# Mutating a minibinder against a Sphingobium LysR family regulator

The target is a LysR family transcriptional regulator from Sphingobium, possibly just one domain of it.

Target sequence: MQLLHDFRPNYFGDAMRKKVPEAPNPRPPIRQFNAGWLESFLKVAETRHFTQASEALGWHRSNVKRDIMALEKWLGRVLFYDHVSLRLTDDGKIFQSDAVKMLDLLKQSRAPIRTPAK

Starting binder, 94 residues: NEYEFDFREFEREYDELEDLLSDEKMDEFKERYPGFVRKFEEAGVADERIERYMELRMEALRRYAEEFERTGSPAGYEGDVDEDQVRFKEEILQ

A model of the two together, with the target as the first chain:
């Protein structure tokens, strides 16, 4: 019962009233999406370590973590269960597949010679 | 003001400790974690809901650290509260 009381919608509103909105936020527009968030997400999902991901990307760890948080906020979905284990949620697994496809399309679009249409 | 100081400072220190575990810096975590707990337990937070939230967060760090020592990897944590943590994060994201 305590956990249900602690997770009521208004509980965290009082505890975090200056940081957490009490009403749903509107979805951010598509123009605010940053493709770099996909790179951070996929590297963290692959390595399951912020530091290993940051070394692989050549970015500071705080930037990698910020990218994950920005992506989750833009999607309105939780992709990782926690930031210690960095285990993907079910939504995270689904988005991982989508993120790979999106980055592949971007890479195709940057090919030096137009790839023949299929 | 205890509420303002405790909440912002608590969240910042929590994030730092979480980062230590994520980076496998267990010795540094063990050095800092007891002081973190003592500092906020002694702060005398009057709001029972804020106090409960802080207790849950401190306990989560402790369990992450214990599981890390047991398995040798933070990637092995699959505690009973995973679904509650996801629900909490979803409420924040809305």
């Amino acid at each position: 019962m305590q956990l249900l009381h602690d997770f009521r919608p208004n509980y965290f509103g009082d505890a975090m009233r200056k940081k957490v909105p009490e009403a749903p936020n509107p979805r951010p527009p598509i123009r605010q999406f940053n493709a770099g968030w996909l790179e951070s997400f996929l590297k963290v999902a692959e390595t399951r370590h912020f530091t290993q991901a940051s070394e692989a990307l050549g970015w500071h760890r705080s930037n990698v973590k910020r990218d994950i948080m920005a992506l989750e906020k833009w999607l309105g979905r939780v992709l990782f269960y926690d930031h210690v284990s960095l285990r993907l949620t079910d939504d995270g697994k689904i988005f991982q597949s989508d993120a790979v496809k999106m980055l592949d399309l971007l890479k195709q679009s940057r090919a030096p010679i137009r790839t023949p249409a299929k | 003001n205890e509420y303002e100081f405790d909440f912002r400072e608590f969240e910042r220190e929590y994030d730092e400790l979480e980062d230590l575990l994520s980076d496998e810096k267990m010795d540094e975590f063990k050095e800092r974690y007891p002081g973190f707990v003592r500092k906020f337990e002694e702060a005398g937070v009057a709001d029972e809901r804020i106090e409960r939230y802080m207790e849950l967060r401190m306990e989560a760090l402790r369990r992450y650290a214990e599981e890390f020592e047991r398995t040798g990897s933070p990637a092995g944590y699959e505690g009973d509260v995973d679904e509650d943590q996801v629900r909490f994060k979803e409420e924040i994201l809305q």

Every structure here is computed, as is every verdict on whether binding goes up, goes down or holds, and none of it is measured.

1. Does binding rise after L21→F + K89→A? No, it is predicted to fall. The binder gains an aromatic ring in helix 1 and loses a long, positive side chain in helix 4. Neither the starting binder nor this mutant settles into a trustworthy position on the target, so contacts can't explain the drop. The starting binder remains the parent sequence.

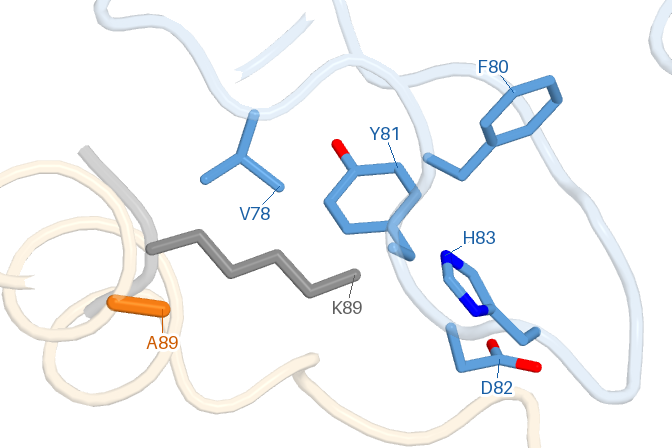
K89→A near target V78, F80 and Y81, with the old side chain in gray, the new one in orange and the target's residues in blue. These views use one predicted model apiece and draw its polar contacts as dashes; a bond that most other predictions lack is treated as absent in the text.

2. Which way does binding move with S22→P + D23→E? Downward, the prediction says. Both mutations sit in the binder's helix 1. Proline lacks the backbone NH that helices use for hydrogen bonding, so it may disturb this one, but the docking is uncertain and the longer acid at 23 could also contribute.

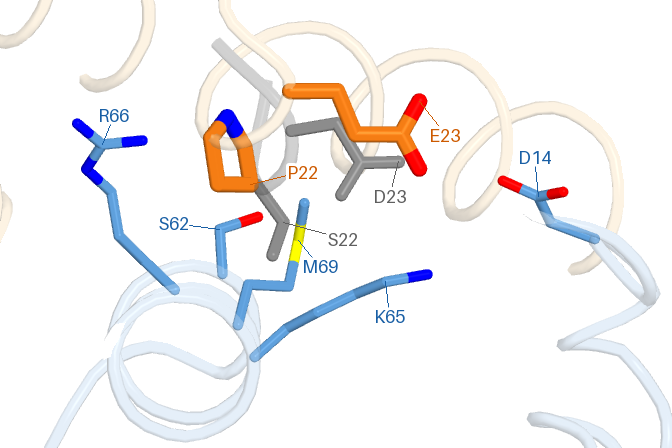
S22→P + D23→E near target S62, K65 and R66, with the old binder laid onto the new pose.

3. Is binding lost with E18→L + L93→V? Yes, modelled binding declines. An acid in the binder's helix 1 turns hydrophobic, and a leucine in helix 4 becomes a shorter, branched valine, which generally suits helices less well. There is no dependable interface in which to trace the loss.

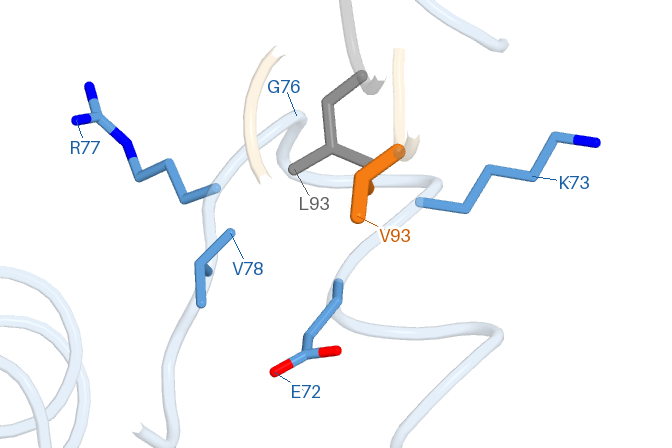
L93→V beside target E72, K73, G76, R77 and V78.

4. Should I prioritize E78→Y + F88→N when choosing binders to make? There's no particular reason to, as predicted binding is about the same. The binder gains an aromatic ring in a loop and gives one up in helix 4, yet its placement stays unresolved. The parent sequence is kept.

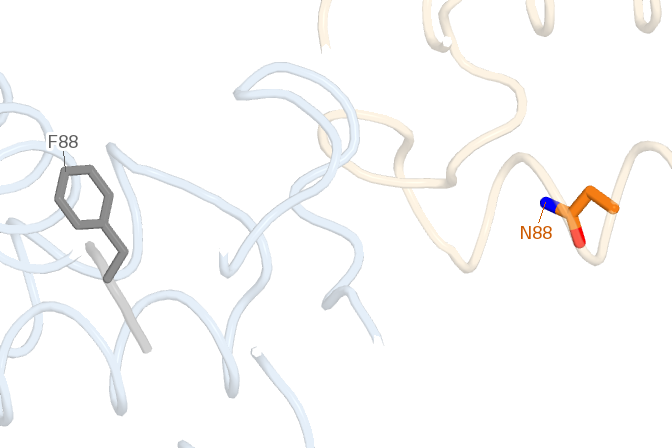
F88→N, with the old binder laid onto the new pose and no target residue close enough to draw.

5. Does L93→G + Q94→E raise binding? No, computed binding drops. The binder's C-terminus loses a hydrophobic side chain and gains a negative charge. Glycine might fray the end of helix 4, though that is a guess without a reliable model of the complex.

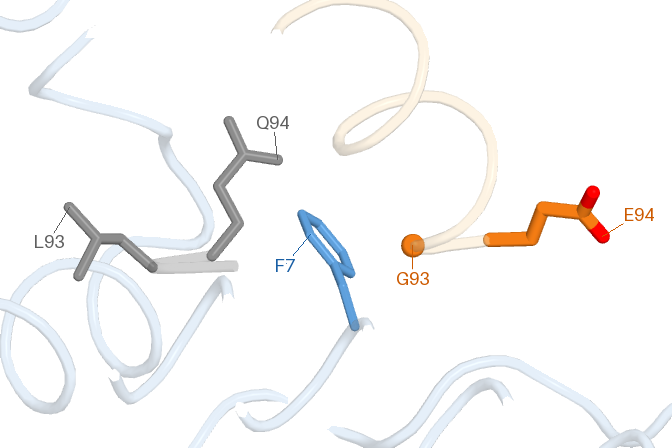
L93→G + Q94→E near target F7, with the old binder laid onto the new pose.

6. In which direction does F7→Y + V86→I shift binding? Neither, to judge by the prediction. These are conservative mutations, adding a hydroxyl in the binder's helix 1 and one carbon in helix 4. The docking remains uncertain, and neither is carried forward.

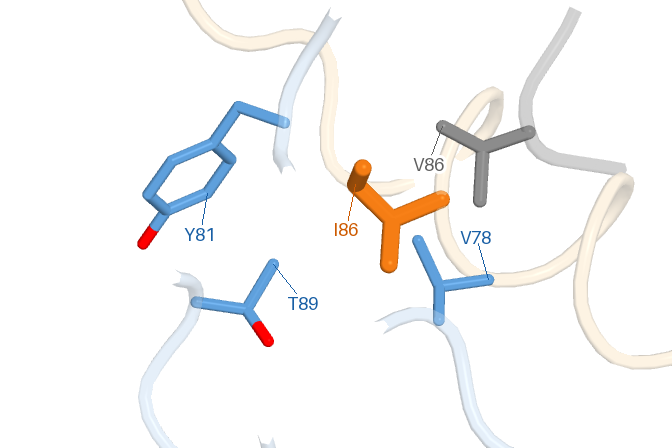
V86→I beside target V78, Y81 and T89.

7. Does E78→K + D84→W cost binding? Yes, it is expected to weaken. One binder acid, in a loop, reverses its charge, and another, in helix 4, becomes a bulky aromatic. With no clear binding mode before or after, the cause is unknown.

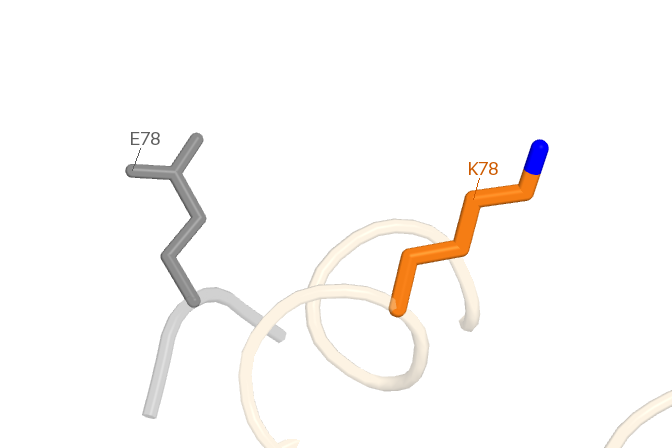
E78→K, with the old binder laid onto the new pose and no target residue within drawing range.

8. Is L56→M + L93→V worth prioritizing? No, predicted binding falls. The binder's helix 3 gets a more flexible hydrophobic residue, and helix 4 a shorter one. Both mutants containing V93 fare worse, which casts suspicion on it, but each has a second mutation and neither docks convincingly.

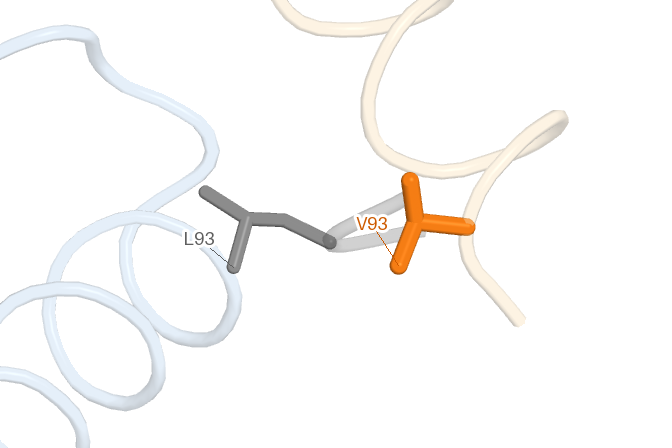
L93→V, with the old binder laid onto the new pose and no target residue near enough to show.

9. Does binding improve after E18→Q + R49→I? No, it worsens in the prediction. The binder loses a negative charge in helix 1 and a positive one in helix 3. As in mutant 3, a drop accompanies the removal of E18, but the complex is too uncertain to show why.

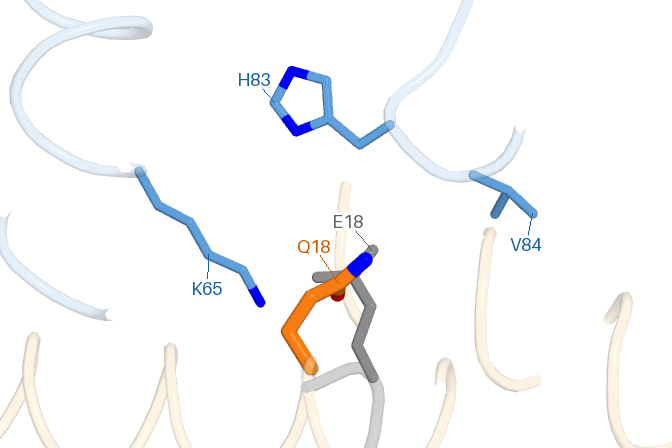
E18→Q beside target K65, H83 and V84.

10. What does F7→Y + E24→D do to binding? Computed binding stays about level. The binder's helix 1 tyrosine returns, now paired with a shortened acid in a loop. Neither mutant containing Y7 changes much or finds a definite place on the target, so the parent sequence is still the starting binder.

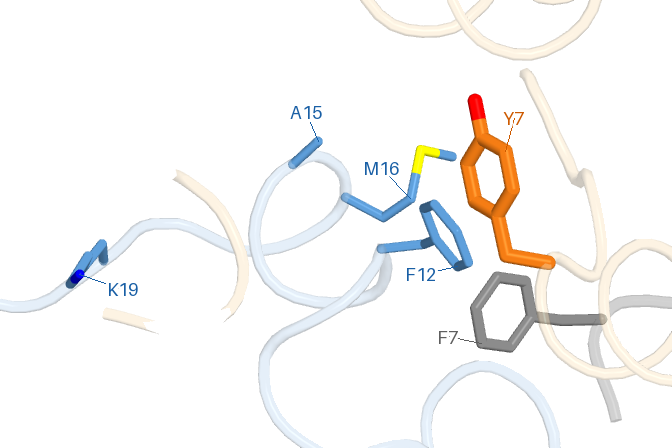
F7→Y near target F12, A15, M16 and K19.

11. Is binding lost with R8→E + K89→R? No, it is predicted to increase. The binder now docks credibly. Its R89, in helix 4, rests against target V78 and hydrogen bonds to the backbone of target F80 and Y81, while its E8, in helix 1, makes no lasting contact. Arginine keeps lysine's charge but has a broad, flat tip with more hydrogen bond donors, which suits exposed backbone carbonyls. That makes R89 the likelier cause, although the charge reversal at 8 could help indirectly. This mutant becomes the parent sequence.

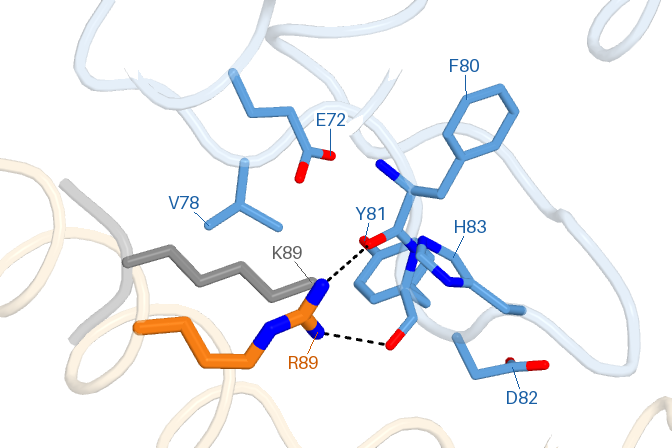
K89→R beside target V78, F80 and Y81.

12. Should Y77→V + D82→A be high on my list? No, predicted binding falls sharply. In the parent sequence, the binder's loop residue Y77 leans on target S85, while its D82, in helix 4, has no consistent partner. The mutant loses its well-defined docking altogether. The tyrosine ring may support the loop, or the aspartate may stabilize the start of the helix, but the pair can't be separated.

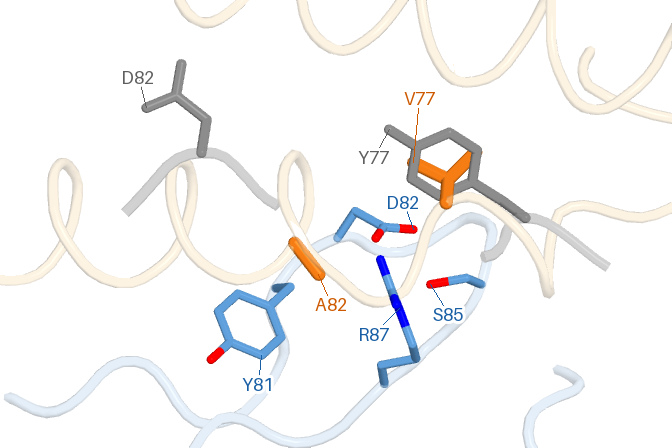
Y77→V + D82→A near target Y81, D82, S85 and R87, with the mutant laid onto the earlier design's pose.

13. Does binding rise after S22→Q + S73→K? Yes, and the predicted gain is large. The binder's S22, in helix 1, hydrogen bonds to target R61. Q22 instead nestles against target H49 and V84 and hydrogen bonds to the backbone of target F50, H83 and V84. Glutamine's greater reach, and an amide that both donates and accepts, plausibly let it bridge these two stretches of the target. Binder loop position 73 has no stable contact either way, though K73 may still contribute. The binder also shifts: its E78 meets target R87 and its D82 meets target Y81, replacing contacts from its G79 backbone and V81. This puts binder D82 near the like-charged target D82, a cost that appears to be outweighed. Both mutations join the parent sequence.

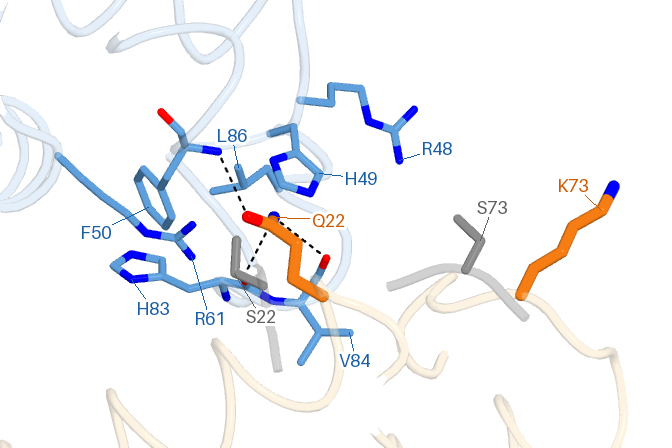
S22→Q + S73→K, with target H49, F50, R61, H83 and V84 among the residues drawn.

14. Which way does Y33→F + G76→P take binding? Steeply downward in the model. Binder position 33, in helix 2, has no regular target contact with either ring. The binder's loop residue G76 grazes target D82, V84 and S85, and P76 loses even that. As the pose moves, binder D19 gains contact with target R61, but binder Q22 leaves target V84 and binder E83 stops resting against target Y81. Proline may deny the loop a shape that glycine allows.

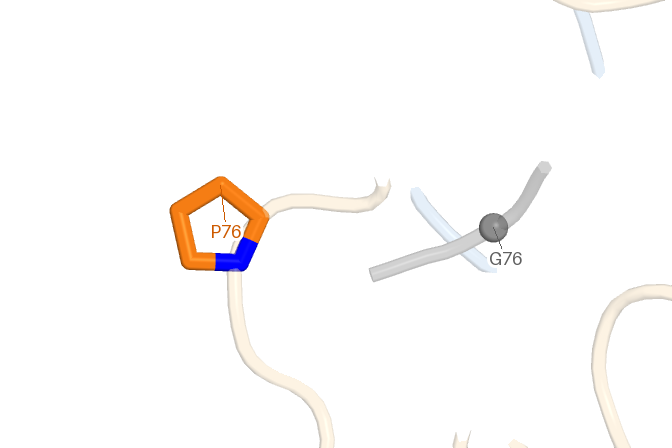
G76→P, with the old binder laid onto the new pose and no target residue close enough to draw.

15. Does binding suffer with N1→S + M54→I? Yes, modelled binding declines heavily. Neither the binder's N-terminal residue nor position 54 in helix 3 holds on to the target, before or after, so direct contacts don't explain it. Perhaps the branched isoleucine alters how the helices fit together. Binder V81 returns to target Y81, while binder Q22, E78 and D82 slip off target V84, R87 and Y81, respectively.

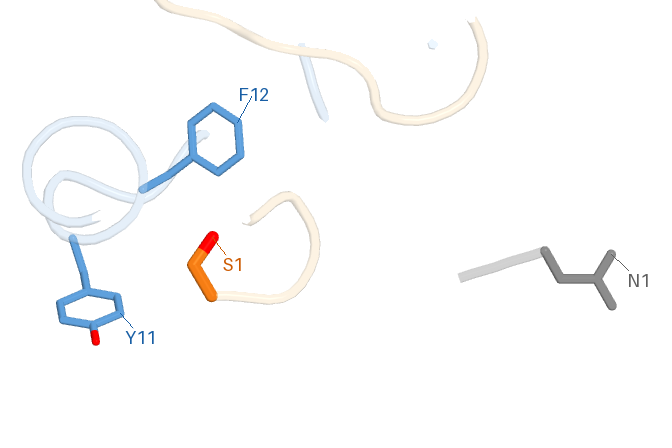
N1→S near target Y11 and F12, with the old binder laid onto the new pose.

16. Would I prioritize G76→P + Y77→V? No, it is predicted to bind far more weakly. In this binder loop, P76 presses against target S85 and R87, where glycine made only glancing contact, and V77 brushes target R87 just as tyrosine does. The shifted binder gains contacts from D19 to target R61 and from D23 to target T51. However, it loses Q22's contact with target V84, E78's with target R87 and E83's hydrogen bond to target Y81. P76 accompanies a large loss whether or not it touches the target, which suggests a problem of loop shape, though it is never tested alone.

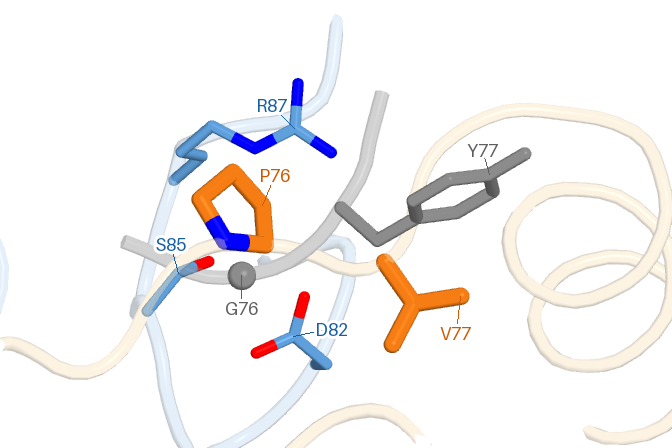
G76→P + Y77→V beside target D82, S85 and R87.

17. Does F5→A + A46→E strengthen binding? No, computed binding drops a long way. Both positions lie in binder loops and have no persistent target contact in either form. Losing a ring or adding a charge might unsettle the binder's own fold, but the contacts offer no direct explanation. The pose changes, with binder V81 replacing binder D82 against target Y81 and binder E78 leaving target R87.

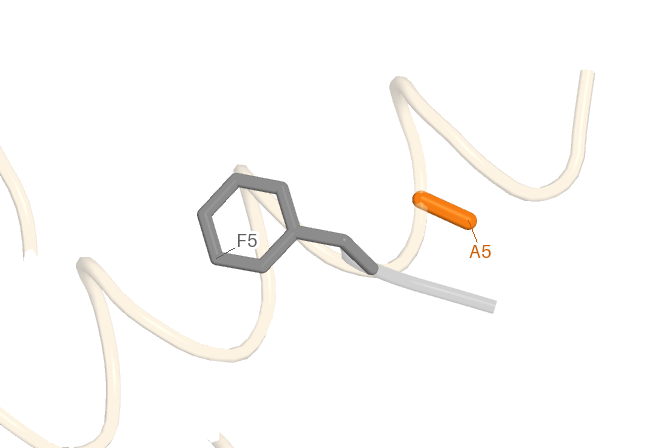
F5→A, with the old binder laid onto the new pose and no target residue within drawing range.

18. Where does binding go with E48→S + Y64→F? Far down, according to the prediction. Both mutations are in the binder's helix 3. Position 48 stays off the interface, and F64 lies against target D82 and V84 just as Y64 does, so the local contacts don't account for the loss. The binder moves, gaining contacts with target R61, R87 and the R48 backbone, while its Q22, E78 and D82 part from target V84, R87 and Y81, respectively. The missing hydroxyl or the missing charge could be responsible.

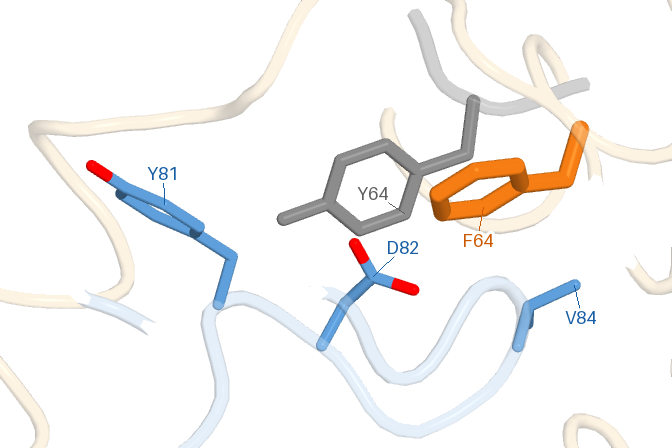
Y64→F beside target Y81, D82 and V84.

19. Is binding lost with R52→Q + I92→V? Yes, the predicted decline is large. The binder's R52, in helix 3, only skims target L3, whereas Q52 sits against target F7. Binder position 92, in helix 4, makes no sustained contact either way. In the altered pose, binder R89 gains a salt bridge to target E72, but binder E83 no longer lies against target Y81, and binder Q85 loses its hydrogen bond to that residue's backbone. The new contacts seem a poor trade for that hold on target Y81.

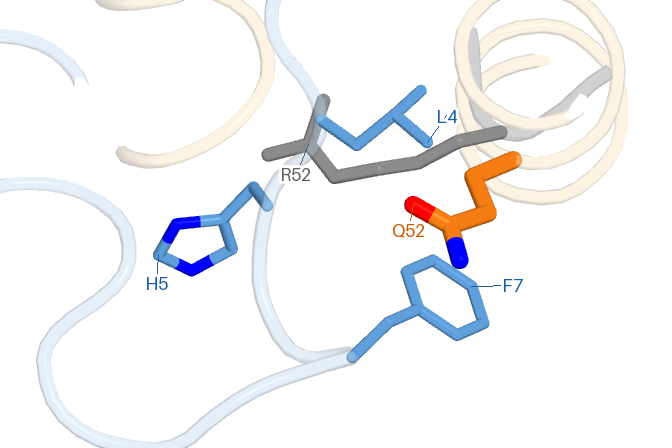
R52→Q near target L4, H5 and F7, with the old binder laid onto the new pose.

The best design overall is mutant 13, which carries R8→E + S22→Q + S73→K + K89→R. It is predicted to bind far better than the starting binder, with a confidently modelled interface.

Final sequence: NEYEFDFEEFEREYDELEDLLQDEKMDEFKERYPGFVRKFEEAGVADERIERYMELRMEALRRYAEEFERTGKPAGYEGDVDEDQVRFREEILQ

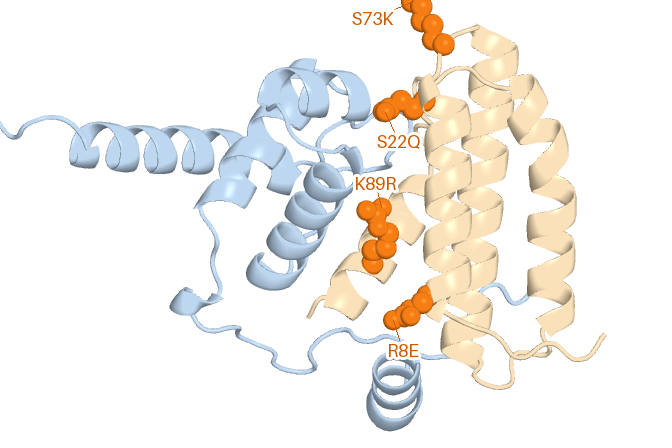
The whole final complex, with the target in pale blue, the binder in pale orange and the side chains that differ from the start as orange spheres.

So what does this target want? The predictions favor long polar side chains that reach its exposed backbone. Binder Q22 does this at target F50, H83 and V84, and binder R89 at target F80 and Y81, although each arrives with a second mutation. Binder E18 and Q85 add hydrogen bonds to the backbone of target H83 and Y81, respectively.

Around those bonds, the models favor close nonpolar contact. Binder L21 and Y64 cover target V84, binder V86 lies on target V78 and Y81, and binder L93 fits against target E72, K73, G76 and R77. Acids suit the target's basic residues: binder D15, D19 and D23 form salt bridges with the patch made by target R61 and K65, and binder D82 forms one with target R87. Binder D82 and E90 also sit near target acids D82 and D91, and whether relieving that repulsion alone would help is untested.

The predictions argue against proline at binder position 76 and valine at 77, with the caveat that these are only tried in pairs. They also discourage trading away the contacts with target Y81, V84 and R87 for new ones elsewhere. Positions off the interface deserve care too, since mutants that change only such residues can still shift the pose and lose much of their predicted binding.